# Reshaping an antibody Fv against an RNA-binding S4 domain protein

The target was an RNA-binding S4 domain-containing protein from unclassified Betaproteobacteria.

Target sequence: MPEKDDPRVRLDKWLYAARFYKTRTIAAQAIESGRARVDDQRVKPSYAVKAGTRITLSKDSLVWKVEVTAVSDKRGPASEAARLYRESTESAAVREEEIAKRKAVAASAPRTSGRPTKRDRRKLHSFFEKN

Starting Fv, numbered sequentially along each chain: VH: EVQLVESGGGLIQPGGSLRLSCAASGLNVDYYRVSWVRQAPGKGLEWVSVIYDTGSISYADSVKGRFTISRDNSKNTLYLQMNSLRAEDTAVYYCARHDLHNQSWGQGTLVTVSS VL: DIQMTQSPSSLSASVGDRVTITCQASQDIFNRLNWYQQKPGKAPKLLIYDVSNLQTGVPSRFSGSGSGTDFTFTISSLQPEDIATYYCQQQFSWLRTFGQGTRLEIK

Computed backbone of the complex, before any changes:
Amino acid sequence: MPEKDDPRVRLDKWLYAARFYKTRTIAAQAIESGRARVDDQRVKPSYAVKAGTRITLSKDSLVWKVEVTAVSDKRGPASEAARLYRESTESAAVREEEIAKRKAVAASAPRTSGRPTKRDRRKLHSFFEKN
Amino acid sequence: EVQLVESGGGLIQPGGSLRLSCAASGLNVDYYRVSWVRQAPGKGLEWVSVIYDTGSISYADSVKGRFTISRDNSKNTLYLQMNSLRAEDTAVYYCARHDLHNQSWGQGTLVTVSS
Amino acid sequence: DIQMTQSPSSLSASVGDRVTITCQASQDIFNRLNWYQQKPGKAPKLLIYDVSNLQTGVPSRFSGSGSGTDFTFTISSLQPEDIATYYCQQQFSWLRTFGQGTRLEIK
Repeated sequence: MPEKDDPRVRLDKWLYAARFYKTRTIAAQAIESGRARVDDQRVKPSYAVKAGTRITLSKDSLVWKVEVTAVSDKRGPASEAARLYRESTESAAVREEEIAKRKAVAASAPRTSGRPTKRDRRKLHSFFEKN
Repeated sequence: EVQLVESGGGLIQPGGSLRLSCAASGLNVDYYRVSWVRQAPGKGLEWVSVIYDTGSISYADSVKGRFTISRDNSKNTLYLQMNSLRAEDTAVYYCARHDLHNQSWGQGTLVTVSS
Repeated sequence: DIQMTQSPSSLSASVGDRVTITCQASQDIFNRLNWYQQKPGKAPKLLIYDVSNLQTGVPSRFSGSGSGTDFTFTISSLQPEDIATYYCQQQFSWLRTFGQGTRLEIK
């Protein structure tokens, strides 16, 4: 009974294939910094992903909790990438609430009439980057 | 109004089996995250198991391999199958539903594991 | 497992006192921290979700704060009906966990 016949892909490649990060290098950096974890544990970028693997990741301080449904190291269109995992409605709803809070804060942020100063532009730019 | 009603508790000998039921009304259990939470007499709360709307399931280490959570969406009912029961499984078992920030809890059902 | 450590395990205070309970998580929980009140013989009641959001109908004397791994629950002016055991609970991980509880009594 071959132990290694189960399809396995490195976590950094899988995160890239699932379109959570734009490059494998960025995915590896997220894993190494603890922003992507398996069963809430820190792992190496080489961690072998299989169907049923449970991943928690953060990106821009937004959280995804997903379960792997298919392994792949090939990055296809977004519709194919979305088939590689499933996400609970709770996980998506928590993230949507956070995005809505950031929009509400941005809508109430200080504004100037006319030309903004360099300080105003920097403050405004920093404000939106937090989202 | 949302209601959750647990049943199936009772007295059982160590090594025995018991199935708890949680009948839901006023909600569709398929749509929500639902859980079993227990509390031993005089002790704190312990999360036993969760089933997500996707069907993903988590168990506490203390019950893994012995307890099985399931749901029957056609009956709008959550189950907890408890096998190989031990004295430390003695507790009030609550069924709970979570709707993002809203929660509904049942009244609890007592399971006593004693020889 | 994310371990949740509450402090103190019990306390006694007078009506009108400010009461503070702390909760420490064994890892970052991304502010997915809830506070519950449980009175004897009753199911737990959610008071505060995601650190600082009061549940509907919860009196304003209850509040929460903190971030990362360190969280605080405060009753600004203790009332007789606040006798209960209080639990923190993280809902970040795939398995939720409670703190061990803090029993609050009136002196």

Every structure and outcome here reflects a prediction model's view of the interface, not a laboratory measurement.

## 1. Heavy-chain S58Y with light-chain S93D and W94E

Versus the parent, the starting Fv, the variant with heavy-chain S58Y and light-chain S93D and W94E was predicted to bind far worse. In the parent, Ser58 in CDR-H2 hydrogen-bonded to target Arg54, and Ser93 in CDR-L3 lay against target Asp40 while its backbone bonded to Lys65. Trp94 nestled among target Asp40, Arg54, Lys65 and Val66, with hydrogen bonds to Thr56 and, through its backbone, Asp40. The variant could not be placed reliably. New acids near Asp40 may have been repelled, but no swap could be singled out.

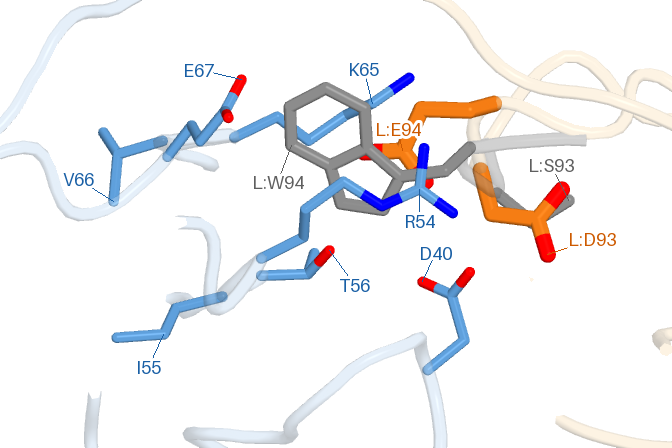
Light-chain W94E and S93D laid onto the parent's pose near target Asp40, Arg54 and Lys65, with old side chains gray, new ones orange and target residues blue. Dashes in these pictures mark polar contacts in a single prediction; the text follows the consensus of the predictions, so the two can differ.

## 2. Heavy-chain Y52G

The predicted outcome of heavy-chain Y52G for target engagement was a large loss. Tyr52 in CDR-H2 had rested against target Ser88, and with glycine no dependable pose emerged. That contact seemed modest for such an effect, so the ring may also have supported its own loop.

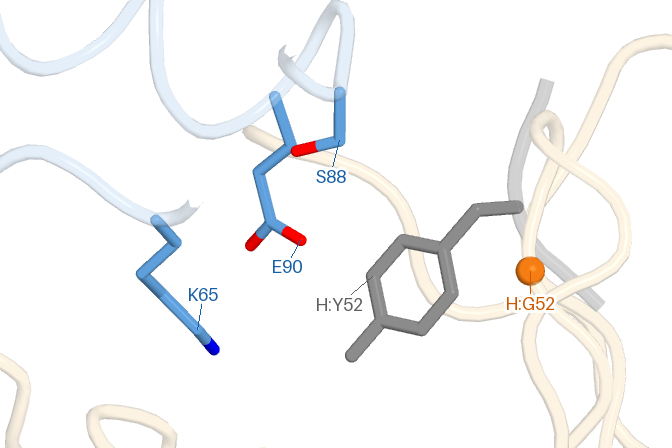
Heavy-chain Y52G with target Lys65, Ser88 and Glu90.

## 3. Light-chain W94D

With light-chain W94D, engagement was expected to be severely impaired. The model could no longer settle on a binding arrangement. Aspartate could not reproduce the indole's broad contact with the target's strands, probably making this single swap enough to unseat the Fv.

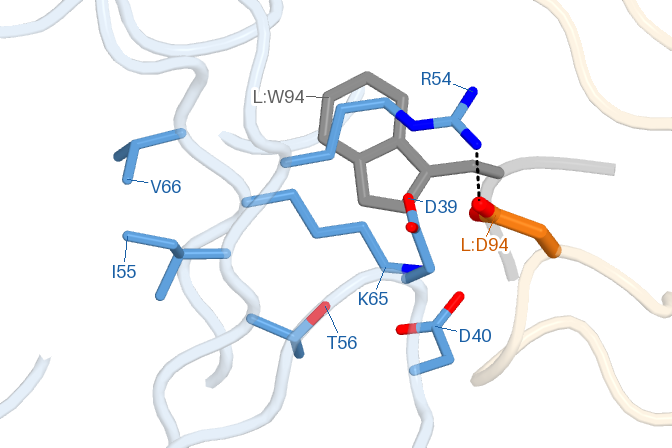
Light-chain W94D with target Asp40, Arg54, Thr56 and Lys65.

## 4. Heavy-chain Y52W

Compared with the parent, heavy-chain Y52W was predicted to bind about equally well. Tryptophan kept the contact with target Ser88 and reached Lys65, while packing was lost between heavy-chain Asp53 and target Thr89, and between heavy-chain Leu100 and target Glu97. Either aromatic ring apparently served, and the parent kept tyrosine.

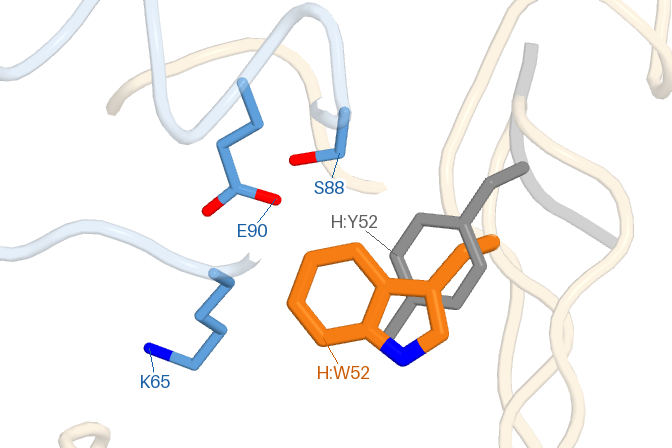
Heavy-chain Y52W with target Lys65, Ser88 and Glu90.

## 5. Heavy-chain D53V and L100V with light-chain W94Y

For heavy-chain D53V and L100V with light-chain W94Y, the computed result was a large loss. Asp53 in CDR-H2 had hydrogen-bonded to the side chain and backbone of target Thr89, which valine's side chain could not do. Leu100 in CDR-H3 had touched target Ala93, Val94 and Glu97. The variant had no trustworthy pose, and the combined swaps left open whether tyrosine alone could replace Trp94.

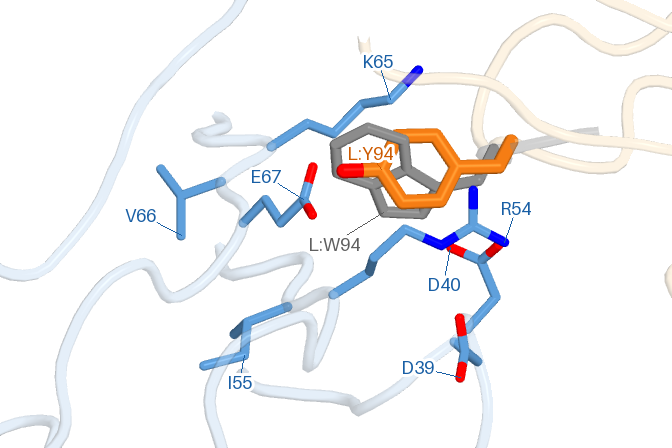
Light-chain W94Y laid onto the parent's pose near target Asp40, Arg54 and Lys65.

## 6. Heavy-chain N28T and D53A with light-chain W94E

When the binder took on heavy-chain N28T and D53A with light-chain W94E, modelled engagement was greatly weakened. Asn28 in CDR-H1 had made no consistent target contact, and the variant's placement was uncertain. Losing the indole could have sufficed, so the cost of removing Asp53 remained unknown.

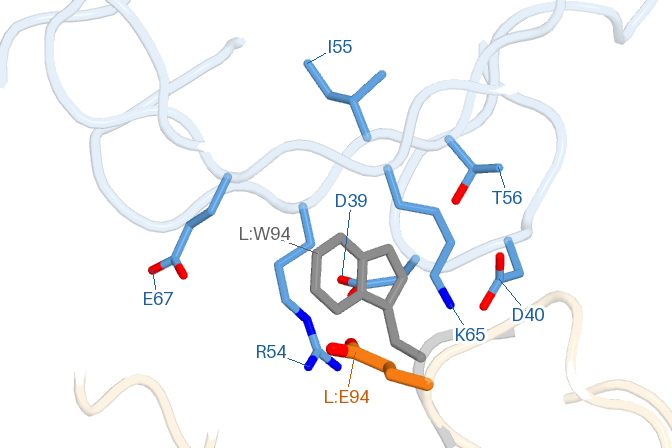
Light-chain W94E laid onto the parent's pose near target Asp40, Thr56 and Glu67.

## 7. Light-chain W94L

Against the parent, light-chain W94L was predicted to bind far worse. Again no convincing complex formed. Leucine was hydrophobic and uncharged, but lacked tryptophan's flat ring and hydrogen-bonding NH, suggesting that the site needed more than a greasy side chain.

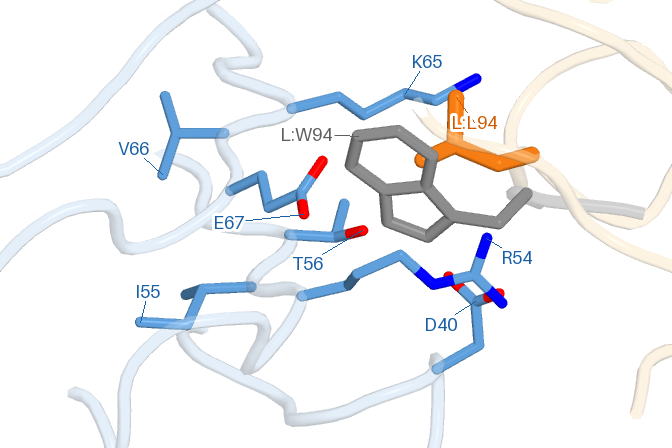
Light-chain W94L laid onto the parent's pose near target Arg54, Thr56 and Val66.

## 8. Light-chain Q91N

The predicted outcome of light-chain Q91N was an improvement. Gln91 in CDR-L3 had only grazed target Lys65, whereas Asn91 hydrogen-bonded to it through the binder's backbone. The shorter amide may have let the loop settle closer, outweighing lost packing between heavy-chain Leu100 and target Glu97. This variant became the parent.

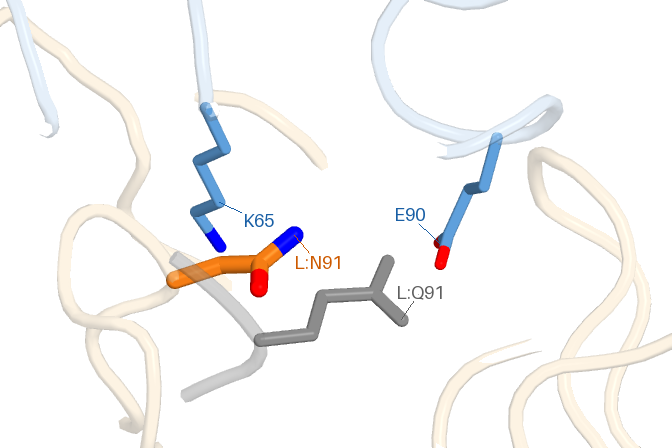
Light-chain Q91N with target Lys65 and Glu90.

## 9. Light-chain N53R

With light-chain N53R, engagement was expected to be roughly preserved. Asn53 in CDR-L2 had hydrogen-bonded to target Lys101. Arginine instead formed a salt bridge with target Glu98 but brought its positive charge near Lys101. Elsewhere, a little packing was gained, while heavy-chain Arg33 neared the like-charged target Lys65. Attraction and repulsion plausibly cancelled, and the swap was not kept.

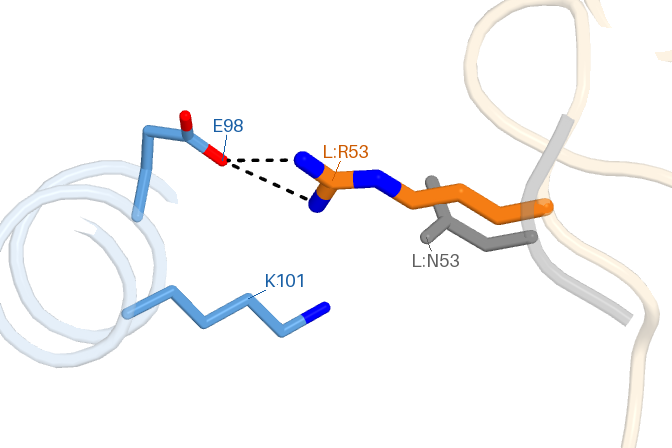
Light-chain N53R with target Glu98 and Lys101.

## 10. Heavy-chain H101D with light-chain N91S and W94R

Relative to the parent, heavy-chain H101D with light-chain N91S and W94R was predicted to bind far worse. His101 in CDR-H3 had hydrogen-bonded to target Glu97, and Asn91 to target Lys65. No pose was reliable enough to show new contacts. In the old arrangement, Asp101 would have faced an acid and Arg94 the basic target Arg54 and Lys65, though the swaps' effects could not be separated.

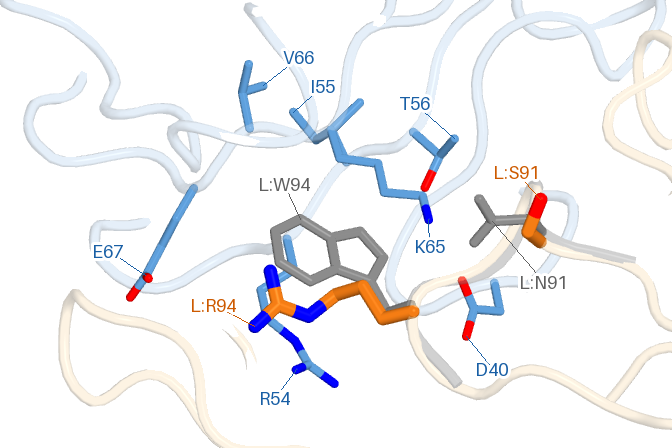
Light-chain W94R and N91S laid onto the parent's pose near target Asp40, Arg54 and Lys65.

## 11. Heavy-chain Y31I and L100G with light-chain I29V

The computed effect of heavy-chain Y31I and L100G with light-chain I29V was an improvement. Positions 31 in CDR-H1 and 29 in CDR-L1 made no persistent target contact before or after. Leu100 had packed against target Ala93 and Val94, while glycine merely brushed Glu90 and Val94.

Heavy-chain His101 now lay against target Val94, and light-chain Tyr49 hydrogen-bonded to target Glu97. Heavy-chain Arg33 traded its salt bridge with target Glu90 for packing. Removing leucine may have let its neighbors approach the helix, but no swap was tested alone. All three passed into the new parent.

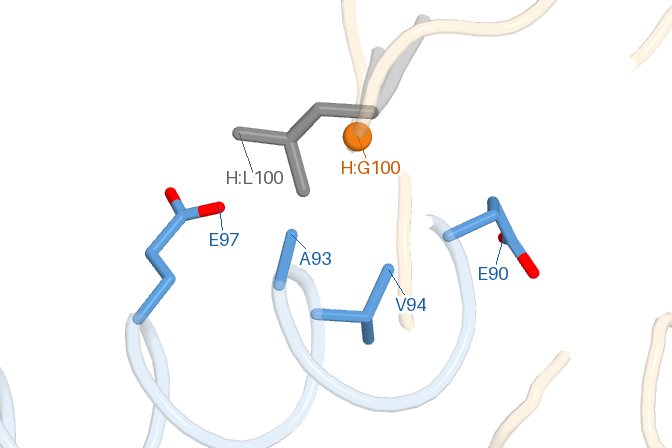
Heavy-chain L100G with target Glu90, Ala93, Val94 and Glu97.

## 12. Light-chain W94N

Once the binder carried light-chain W94N, predicted engagement was badly impaired. In this parent, Trp94 also touched target Ile55 and hydrogen-bonded to its backbone. Asparagine could donate hydrogen bonds, yet gave no credible pose, suggesting that polarity without the large ring was insufficient.

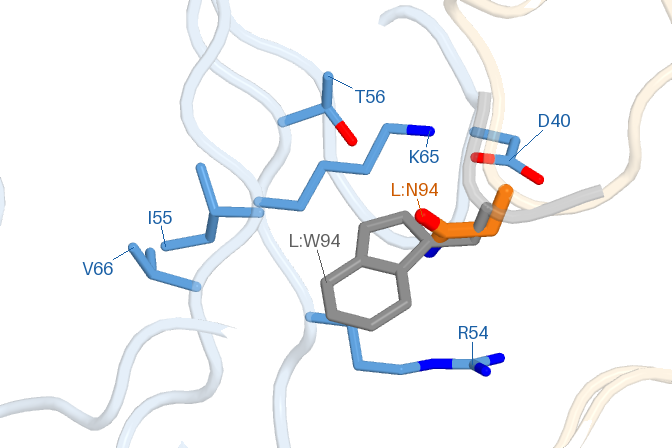
Light-chain W94N with target Asp40, Ile55 and Thr56.

## 13. Light-chain D28W

Versus the parent, light-chain D28W was predicted to bind far worse. The new CDR-L1 tryptophan kept the backbone hydrogen bond to target Arg37 and packed against Arg35 and Ser58. However, light-chain Phe30 shifted from those two residues to target Ser61 and Val63, and light-chain Gln27 stopped packing against Arg37. The ring seemingly displaced its neighbors while removing a negative charge near target arginines. A restored salt bridge from heavy-chain Arg33 to target Glu90 did not compensate.

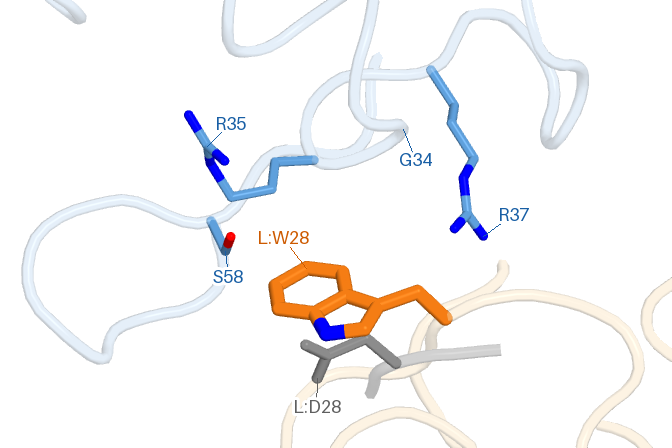
Light-chain D28W with target Gly34, Arg35, Arg37 and Ser58.

## 14. Light-chain R32L, N53I and S93F

The modelled outcome of light-chain R32L, N53I and S93F was a large loss. Leu32 in CDR-L1 still touched target Val63 but lacked arginine's salt bridge to Glu90. Ile53 replaced the hydrogen bond to target Lys101 with packing. Phe93 kept serine's contacts and reached target Arg37, which lost contacts with light-chain Gln27 and Asp28. Heavy-chain His101 also left target Val94. Trading polar partners for hydrophobic bulk probably suited this charged surface poorly, though individual costs were unresolved.

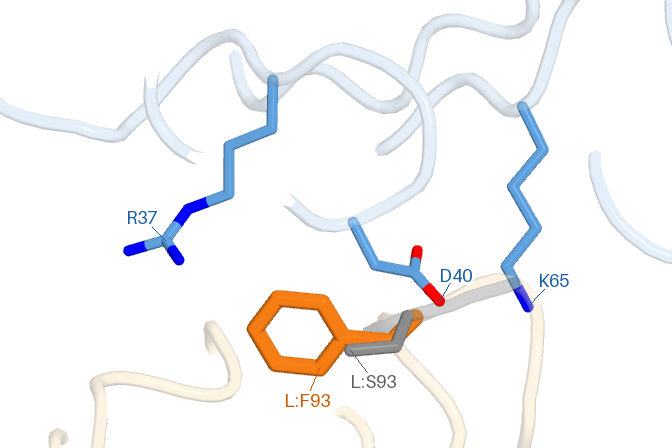
Light-chain S93F with target Arg37, Asp40 and Lys65.

## The final design

Variant 11 was the best overall, carrying heavy-chain Y31I and L100G and light-chain I29V and Q91N. It had a confidently modelled interface and was predicted to bind far better than the starting Fv.

Final sequence: VH: EVQLVESGGGLIQPGGSLRLSCAASGLNVDIYRVSWVRQAPGKGLEWVSVIYDTGSISYADSVKGRFTISRDNSKNTLYLQMNSLRAEDTAVYYCARHDGHNQSWGQGTLVTVSS VL: DIQMTQSPSSLSASVGDRVTITCQASQDVFNRLNWYQQKPGKAPKLLIYDVSNLQTGVPSRFSGSGSGTDFTFTISSLQPEDIATYYCQQNFSWLRTFGQGTRLEIK

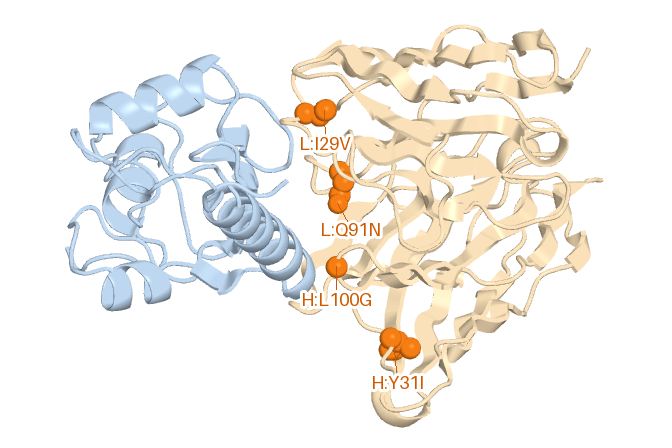
The final complex, with the target pale blue, the binder pale orange and side chains differing from the start as orange spheres.

## What the predictions favored

Above all, the predictions favored tryptophan at light-chain 94, combining broad packing and hydrogen bonding among target Asp40, Arg54, Ile55, Thr56, Lys65 and Val66. Nearby, they preferred asparagine to glutamine at light-chain 91, which in the final model bonded to target Lys65 and Glu90. Heavy-chain 52 accepted either aromatic tested, but not glycine.

Polar partners lined the remaining site. Light-chain Arg32 and Arg96 paired with target Glu90, heavy-chain His101 and light-chain Tyr49 with Glu97, and light-chain Asn53 with Lys101. Heavy-chain Asp53 bonded to target Thr89, and heavy-chain residues 56 to 58 to Arg54. Light-chain Phe30 and Phe92 added aromatic packing, while glycine at heavy-chain 100 was favored alongside its companion swaps. Most of these roles were inferred from contacts rather than isolated swaps.

The predictions argued against replacing light-chain Trp94, crowding light-chain 28 with a large ring, or exchanging several polar contacts for hydrophobic ones. They showed no clear benefit from a salt bridge that also brought like charges together.